Q: What surface of the target does the binder cover?

A: The target is the N-terminal domain of subunit III Man of a Vibrio mannose PTS permease. The binder, an 89-residue helical minibinder, covers a patch of helices and loops where hydrophobic side chains lie beside several glutamates. All structures and outcomes here are computed predictions, untested by experiment.

Q: The target sequence is: MIAVILVGHGCFGSGLGQAVKQIIGFQENFSFIDFVEGISVPELEVLMLKELDRLETNDGVVFLTDLLGGSPFRVASQIALERDNIEVISGTNLQLCVEMLLEREEMSLTEFAQTALTCGHNGLTRLADELEKQQQATDIDGGI

The starting binder is: SEEEEEERENAAKILRFYAALLAAGNLPRERYERAARALTRVIRKLRALRSQTAETRELIRRALRLRRRYEAAIERAREEERRRRRRRR

Predicted starting complex, target first:
């Protein structure tokens, strides 16, 4: 089972982690790290390495991070460049987290990364687009 | 057991999640296919519990029903893909 580490600014990690637990229950081989004010970049790295030592990493590890180019992404990327079994993803949302945690057991690390990006993008929508999809479904036989 | 009760509770949550996802509708076919596979794993885990209580049997019935609904959604997505291809000729 691929290990998942959720990392972001403030309570991004613990906040989404709590939402995951509410929606799909306890998930094994899953942890989260909060990059709160006052934590230095070296301290963040120590927290990440500690989770890597604690989790089951034989099937690979994915860091799910908040902002592209932020310290969680950059630090996880530095660790990933030194190892062969780590993926790093930015722009994480709750849809991505929930679906990938439920569906990871049959995936390689590469499949996980590609599928996660799809899940994240598919979860981003707006009312106008959803109403248009509903209108098209209602008119499946075509207009007059 | 306490472990088996937790597994039943997790299954109930996962079923609610996939029911809500299906209700959202209009997803890529591959999303429905992955969900159906995840529901098969839920069914397998519930069937592996030592205590086949009335609650466990009800959860399996719900999961099977939901998976059949996902299978129908997969077929509808395939039909829509075929219709789009014919219109582009």
């Amino acid at each position: 089972m691929i290990a998942v580490i959720l990392v972001g600014h403030g309570c991004f990690g613990s906040g989404l982690g709590q939402a995951v637990k509410q929606i799909i229950g306890f998930q094994e081989n899953f942890s989260f790290i909060d990059f709160v004010e006052g934590i230095s970049v070296p301290e963040l790295e120590v927290l990440m390495l500690k989770e890597l030592d604690r989790l089951e990493t034989n099937d690979g590890v994915v860091f799910l991070t908040d902002l592209l180019g932020g310290s969680p992404f950059r630090v996880a990327s530095q660790i990933a460049l030194e190892r062969d079994n780590i993926e790093v993803i930015s722009g994480t949302n709750l849809q991505l987290c929930v679906e990938m945690l439920l569906e990871r057991e049959e995936m390689s690390l590469t499949e996980f990364a590609q599928t996660a990006l799809t899940c994240g993008h598919n979860g981003l929508t707006r009312l106008a687009d959803e109403l248009e999809k509903q209108q098209q479904a209602t008119d499946i036989d075509g207009g007059i | 057991s306490e472990e088996e009760e937790e597994e039943r509770e997790n299954a109930a949550k996962i079923l609610r999640f996939y029911a809500a996802l299906l209700a959202a509708g209009n997803l890529p076919r591959e999303r429905y296919e992955r969900a159906a596979r995840a529901l098969t794993r839920v069914i397998r885990k519930l069937r592996a519990l030592r205590s086949q209580t009335a609650e466990t049997r009800e959860l399996i019935r719900r999961a099977l029903r939901l998976r059949r609904r996902y299978e129908a959604a997969i077929e509808r997505a395939r039909e829509e893909e075929r219709r789009r291809r014919r219109r582009r000729r």

How do they meet?

A: On binder helix 1, N10 and K13 hydrogen-bond to the target's backbone, while I14, F17 and Y18 gather around target L102. On helix 2, R31 and R34 form salt bridges with target E99 and E103, respectively. This design is the first baseline, meaning the best design so far.

Q: The first trial pairs E6M with K13Y. Is binding lost?

A: Yes, predicted binding declines. On helix 1, M6 rests against target F26, which E6 only grazes. Y13 lies along target Q22 through G25 but gives up lysine's hydrogen bond to the target K21 backbone. Binder I14 also loses target I24, though binder R34 gains a salt bridge to E99. The missing hydrogen bond may matter, but neither mutation is tested alone. Both are dropped.

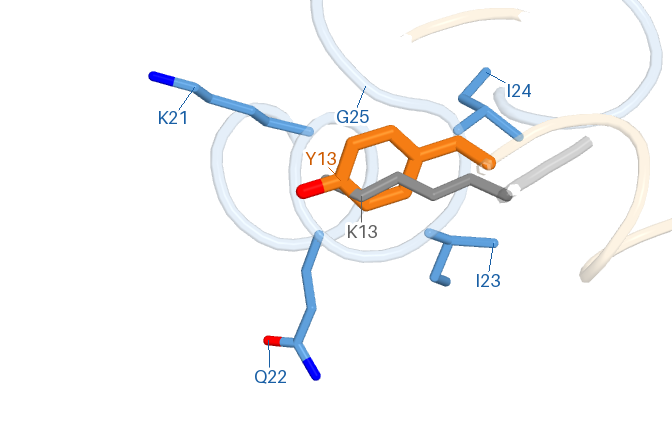
K13Y beside target K21 through G25, with the old side chain gray, the new one orange and target residues blue. Throughout, dashed lines are the polar contacts of just the one model drawn; only those that persist from model to model count as bonds in the text.

Q: Classify the effect of N10W with R83V on binding as increased, decreased or unchanged.

A: Decreased, and sharply, in the prediction. In the baseline, N10 sits against target G25 and hydrogen-bonds to the F26 backbone, while R83 on helix 3 just brushes target I140. The mutant cannot be placed reliably, so its contacts are unknown. A bulky tryptophan may not fit where a small amide meets the loop, but R83V could contribute too. Neither is kept.

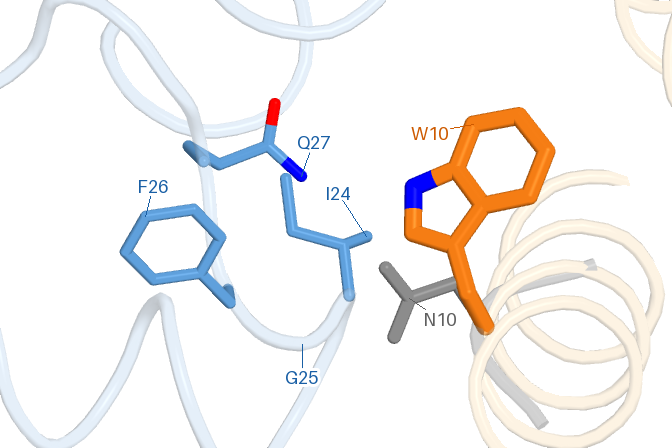
N10W with target I24, G25, F26 and Q27.

Q: After E6R, does the binder bind more or less avidly?

A: More avidly, the prediction suggests. R6 on helix 1 settles against target F26, which glutamate hardly reaches. Arginine's long chain and flat charged end suit an aromatic neighbor, and positive charge may suit this acidic surface. The gain comes even though binder E80 now lies near the similarly charged target D141. E6R joins the baseline.

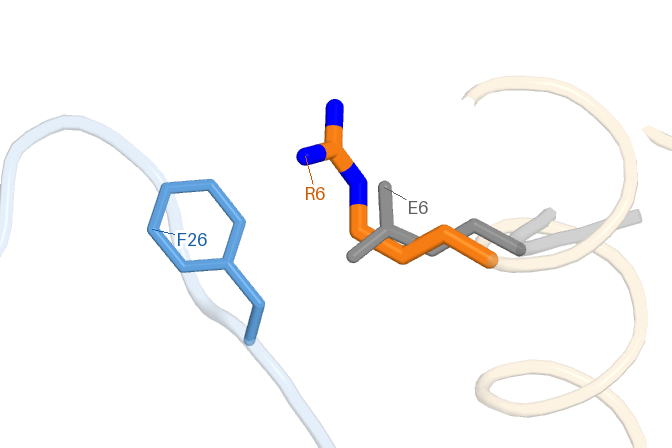
E6R with target F26.

Q: Tell me whether E71R leaves binding better or worse than the baseline.

A: Neither; predicted binding is about equal. Position 71 on helix 3 makes no lasting target contact with either side chain, which may be why reversing its charge matters little. E71 stays.

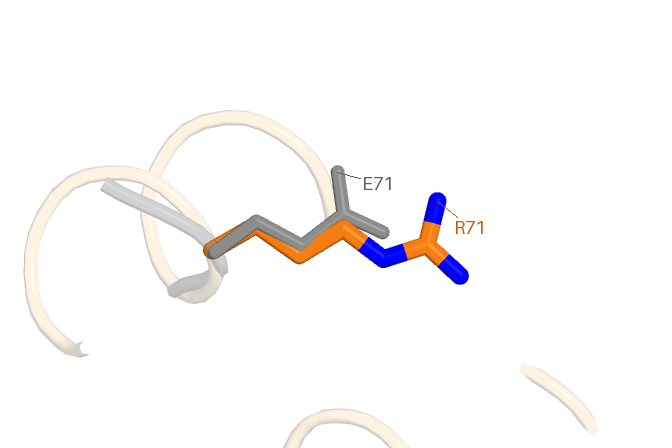
E71R, with no target residue close enough to draw.

Q: How would E80M change the interaction?

A: It likely wouldn't, as modelled. Methionine on helix 3 removes the negative charge near target D141 and nestles against I140 and D141. That looks chemically sensible but brings no clear gain, so the baseline stands.

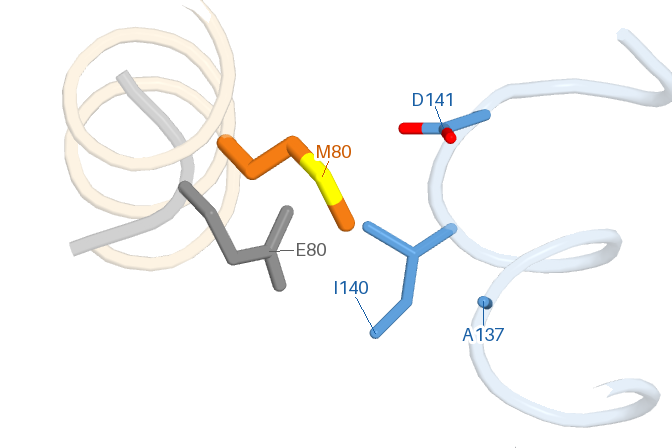
E80M with target A137, I140 and D141.

Q: Is binding lost with N26L?

A: Yes, computed binding declines. In the baseline, this binder loop residue skims target K133, Q134 and A137. Leucine leans on target Q136 instead, and binder E80 is no longer near D141. The contacts don't clearly explain the decline, though asparagine may better suit an exposed turn. N26 stays.

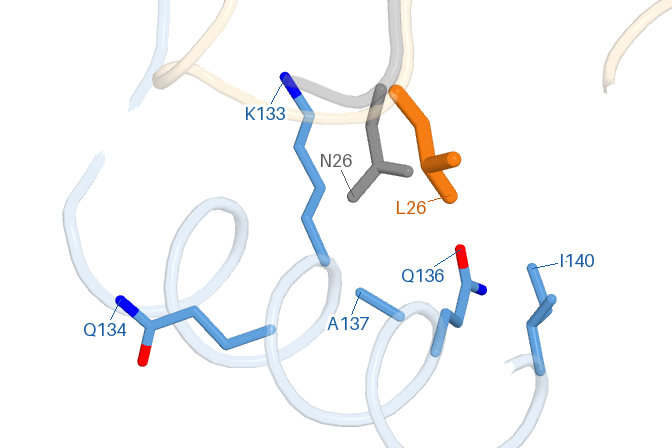
N26L with target K133, Q134, Q136, A137 and I140.

Q: Is binding increased, decreased or unchanged by R87Y?

A: Unchanged, by prediction. R87, near the end of helix 3, scarcely reaches target I140, and tyrosine finds no steady partner. Binder R41 loses a salt bridge to target E105, while the unfavorable pairing of binder E80 with D141 also disappears. The mutation is set aside.

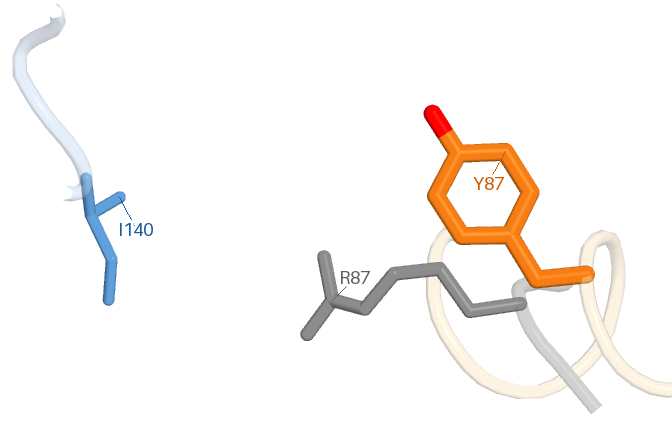
R87Y with target I140.

Q: After R34H, is the target bound more or less avidly?

A: Apparently neither; modelled binding looks unchanged. R34 on helix 2 touches target T115 and forms a salt bridge with E103. Histidine stays against E103 without the bridge and trades T115 for M107. Meanwhile binder R31 picks up target C119, and binder E80 leaves D141. These shifts may offset the lost charge pair. R34 remains.

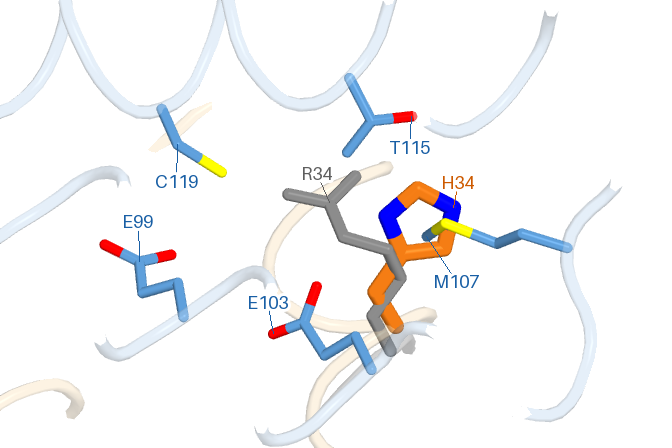
R34H with target E99, E103, M107, T115 and C119.

Q: Does A24L leave binding better or worse than the baseline?

A: Better, according to the prediction. Neither alanine nor leucine at this helix 1 position steadily touches the target. Elsewhere, binder F17 loses target I24, and binder E80 leaves D141, as it also does in trials that bring no gain. The contacts don't explain the improvement; leucine might steady the binder's own fold. A24L is carried forward with E6R.

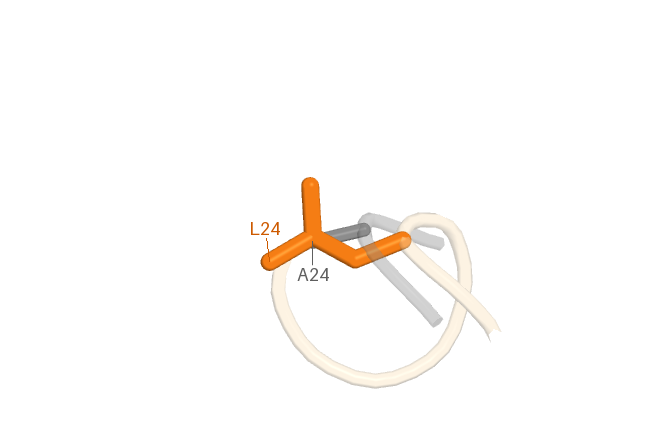
A24L, with no target residue near enough to show.

Q: How would I14T together with P28S change the interaction?

A: They are predicted to strengthen it. On helix 1, the smaller, more polar T14 keeps target L102 but lets go of I24. Loop position 28 has no steady target contact before or after. Binder R31 gains target N122, and binder F17 loses target I23. Replacing a rigid proline might let the helices settle differently, as might trimming residue 14, but the credit can't be divided. Both enter the baseline.

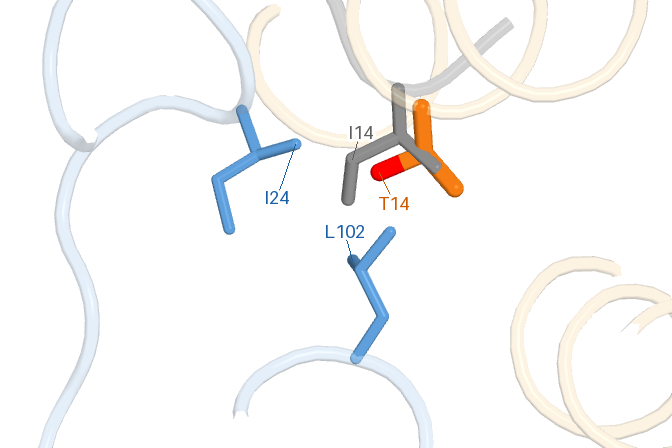
I14T with target I24 and L102.

Q: Does R34K cost any binding?

A: Yes, binding is expected to decline. Lysine still touches target E103 and hydrogen-bonds to T115, but the E103 salt bridge is gone. Binder Y18 also loses its hydrogen bond to E103, binder R31 loses N122, and binder E7 approaches the acidic target E28, although binder F17 regains I24. Histidine loses the same bridge without penalty on an earlier baseline, so the wider disturbance is the likelier cause. R34 stays.

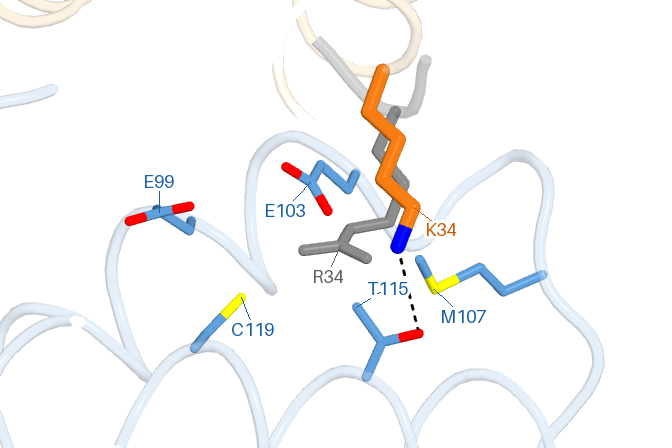
R34K with target E99, E103, M107, T115 and C119.

Q: Classify E71R on the present baseline: is binding increased, decreased or unchanged?

A: Unchanged, as computed. This helix 3 position still has no steady partner on the target with either charge, and the mutation is not adopted.

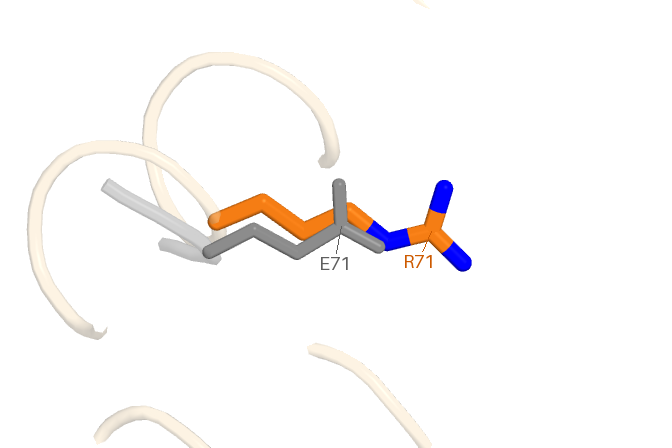
E71R, with no target residue within drawing range.

Q: With A19S and E80R, does the binder hold on more or less avidly?

A: Apparently neither; predicted binding is much the same. Position 19 on helix 1 makes no steady contact either way. E80 has none in this baseline, and R80 only grazes target D141, probably too lightly for the opposite charges to help. Neither is kept.

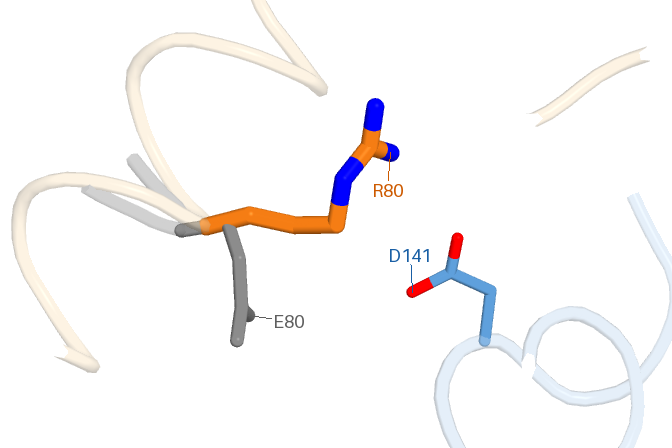
E80R with target D141.

Q: Tell me whether A12G makes binding better or worse.

A: Neither; it looks about equal in the model. Neither residue engages the target. Glycine tends to loosen helices, but any such cost to helix 1 doesn't show here. A12 stays.

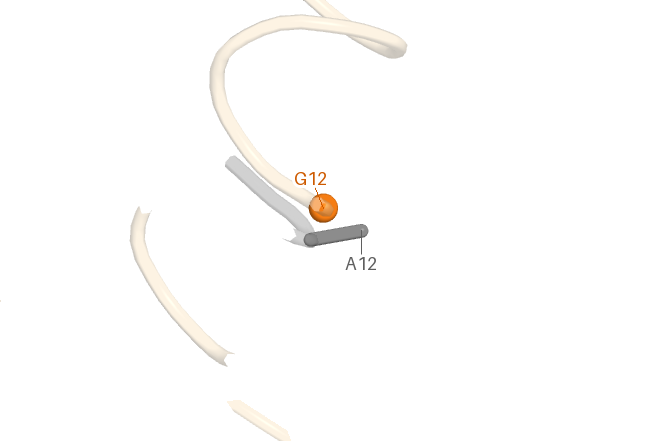
A12G, with no target residue close enough to appear.

Q: How would K45R change the interaction?

A: It isn't expected to change it. Lysine and arginine at this helix 2 position both form a salt bridge with target E105, so either positive side chain seems to serve. The baseline keeps K45.

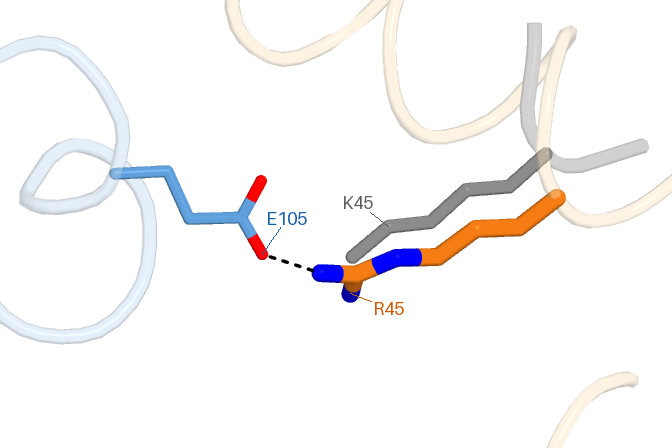
K45R with target E105.

Q: Is binding lost with E80R and R88G?

A: No, it's predicted to be preserved. On helix 3, R80 brushes target I140 where glutamate has no steady contact, and position 88 has none before or after. The baseline stays as it is.

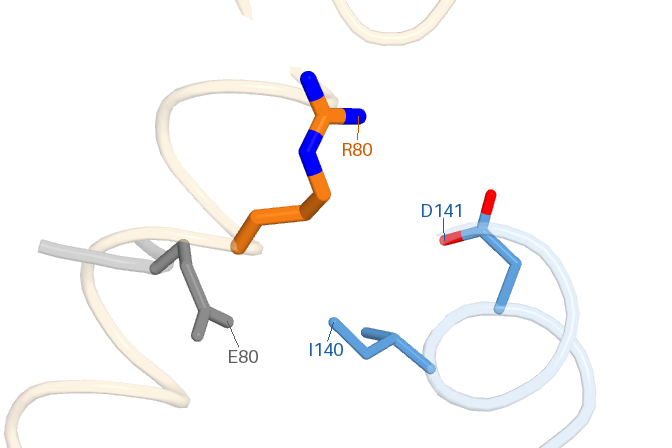
E80R with target I140 and D141.

Q: Which design is best overall?

A: The one carrying E6R, I14T, A24L and P28S. It is predicted to bind far better than the starting design, and its interface is modelled with confidence.

Its sequence is: SEEEERERENAAKTLRFYAALLALGNLSRERYERAARALTRVIRKLRALRSQTAETRELIRRALRLRRRYEAAIERAREEERRRRRRRR

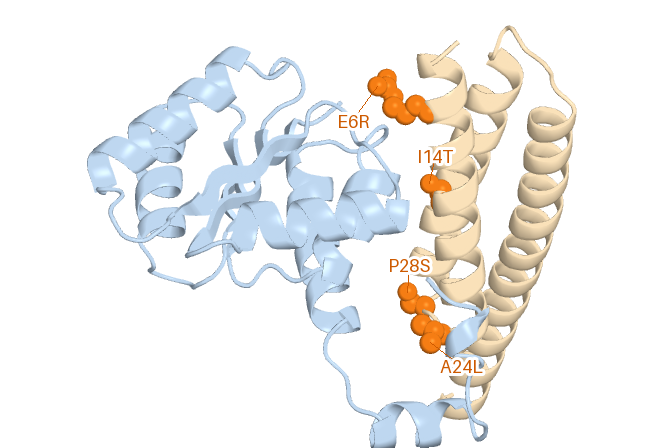
The final complex, with the target pale blue, the binder pale orange and side chains that differ from the start as orange spheres.

Q: What does this target want from a binder?

A: The predictions favor an interface carried by helices 1 and 2. Helix 1 offers R6 to target F26, and polar N10 and K13 to the backbone of target F26 and K21. Aromatic F17 covers target V98, E99 and L102, small T14 sits against L102, and Y18 touches L102 while hydrogen-bonding to E103.

On helix 2, they favor positive side chains facing the target's glutamates: R31 with E99, R34 with E103, R41 with E105 and E106, and lysine or arginine at 45 with E105. In the binder's loop, N26 hydrogen-bonds to the target K133 backbone. Away from direct contact, they favor L24, and S28 in combination with T14.

They disfavor leucine at 26 and lysine at 34, although histidine at 34 is tolerated. They also disfavor the mutation pairs that put large aromatics at 10 or 13, so those backbone hydrogen bonds look worth preserving. Mutations confined to helix 3 make little predicted difference.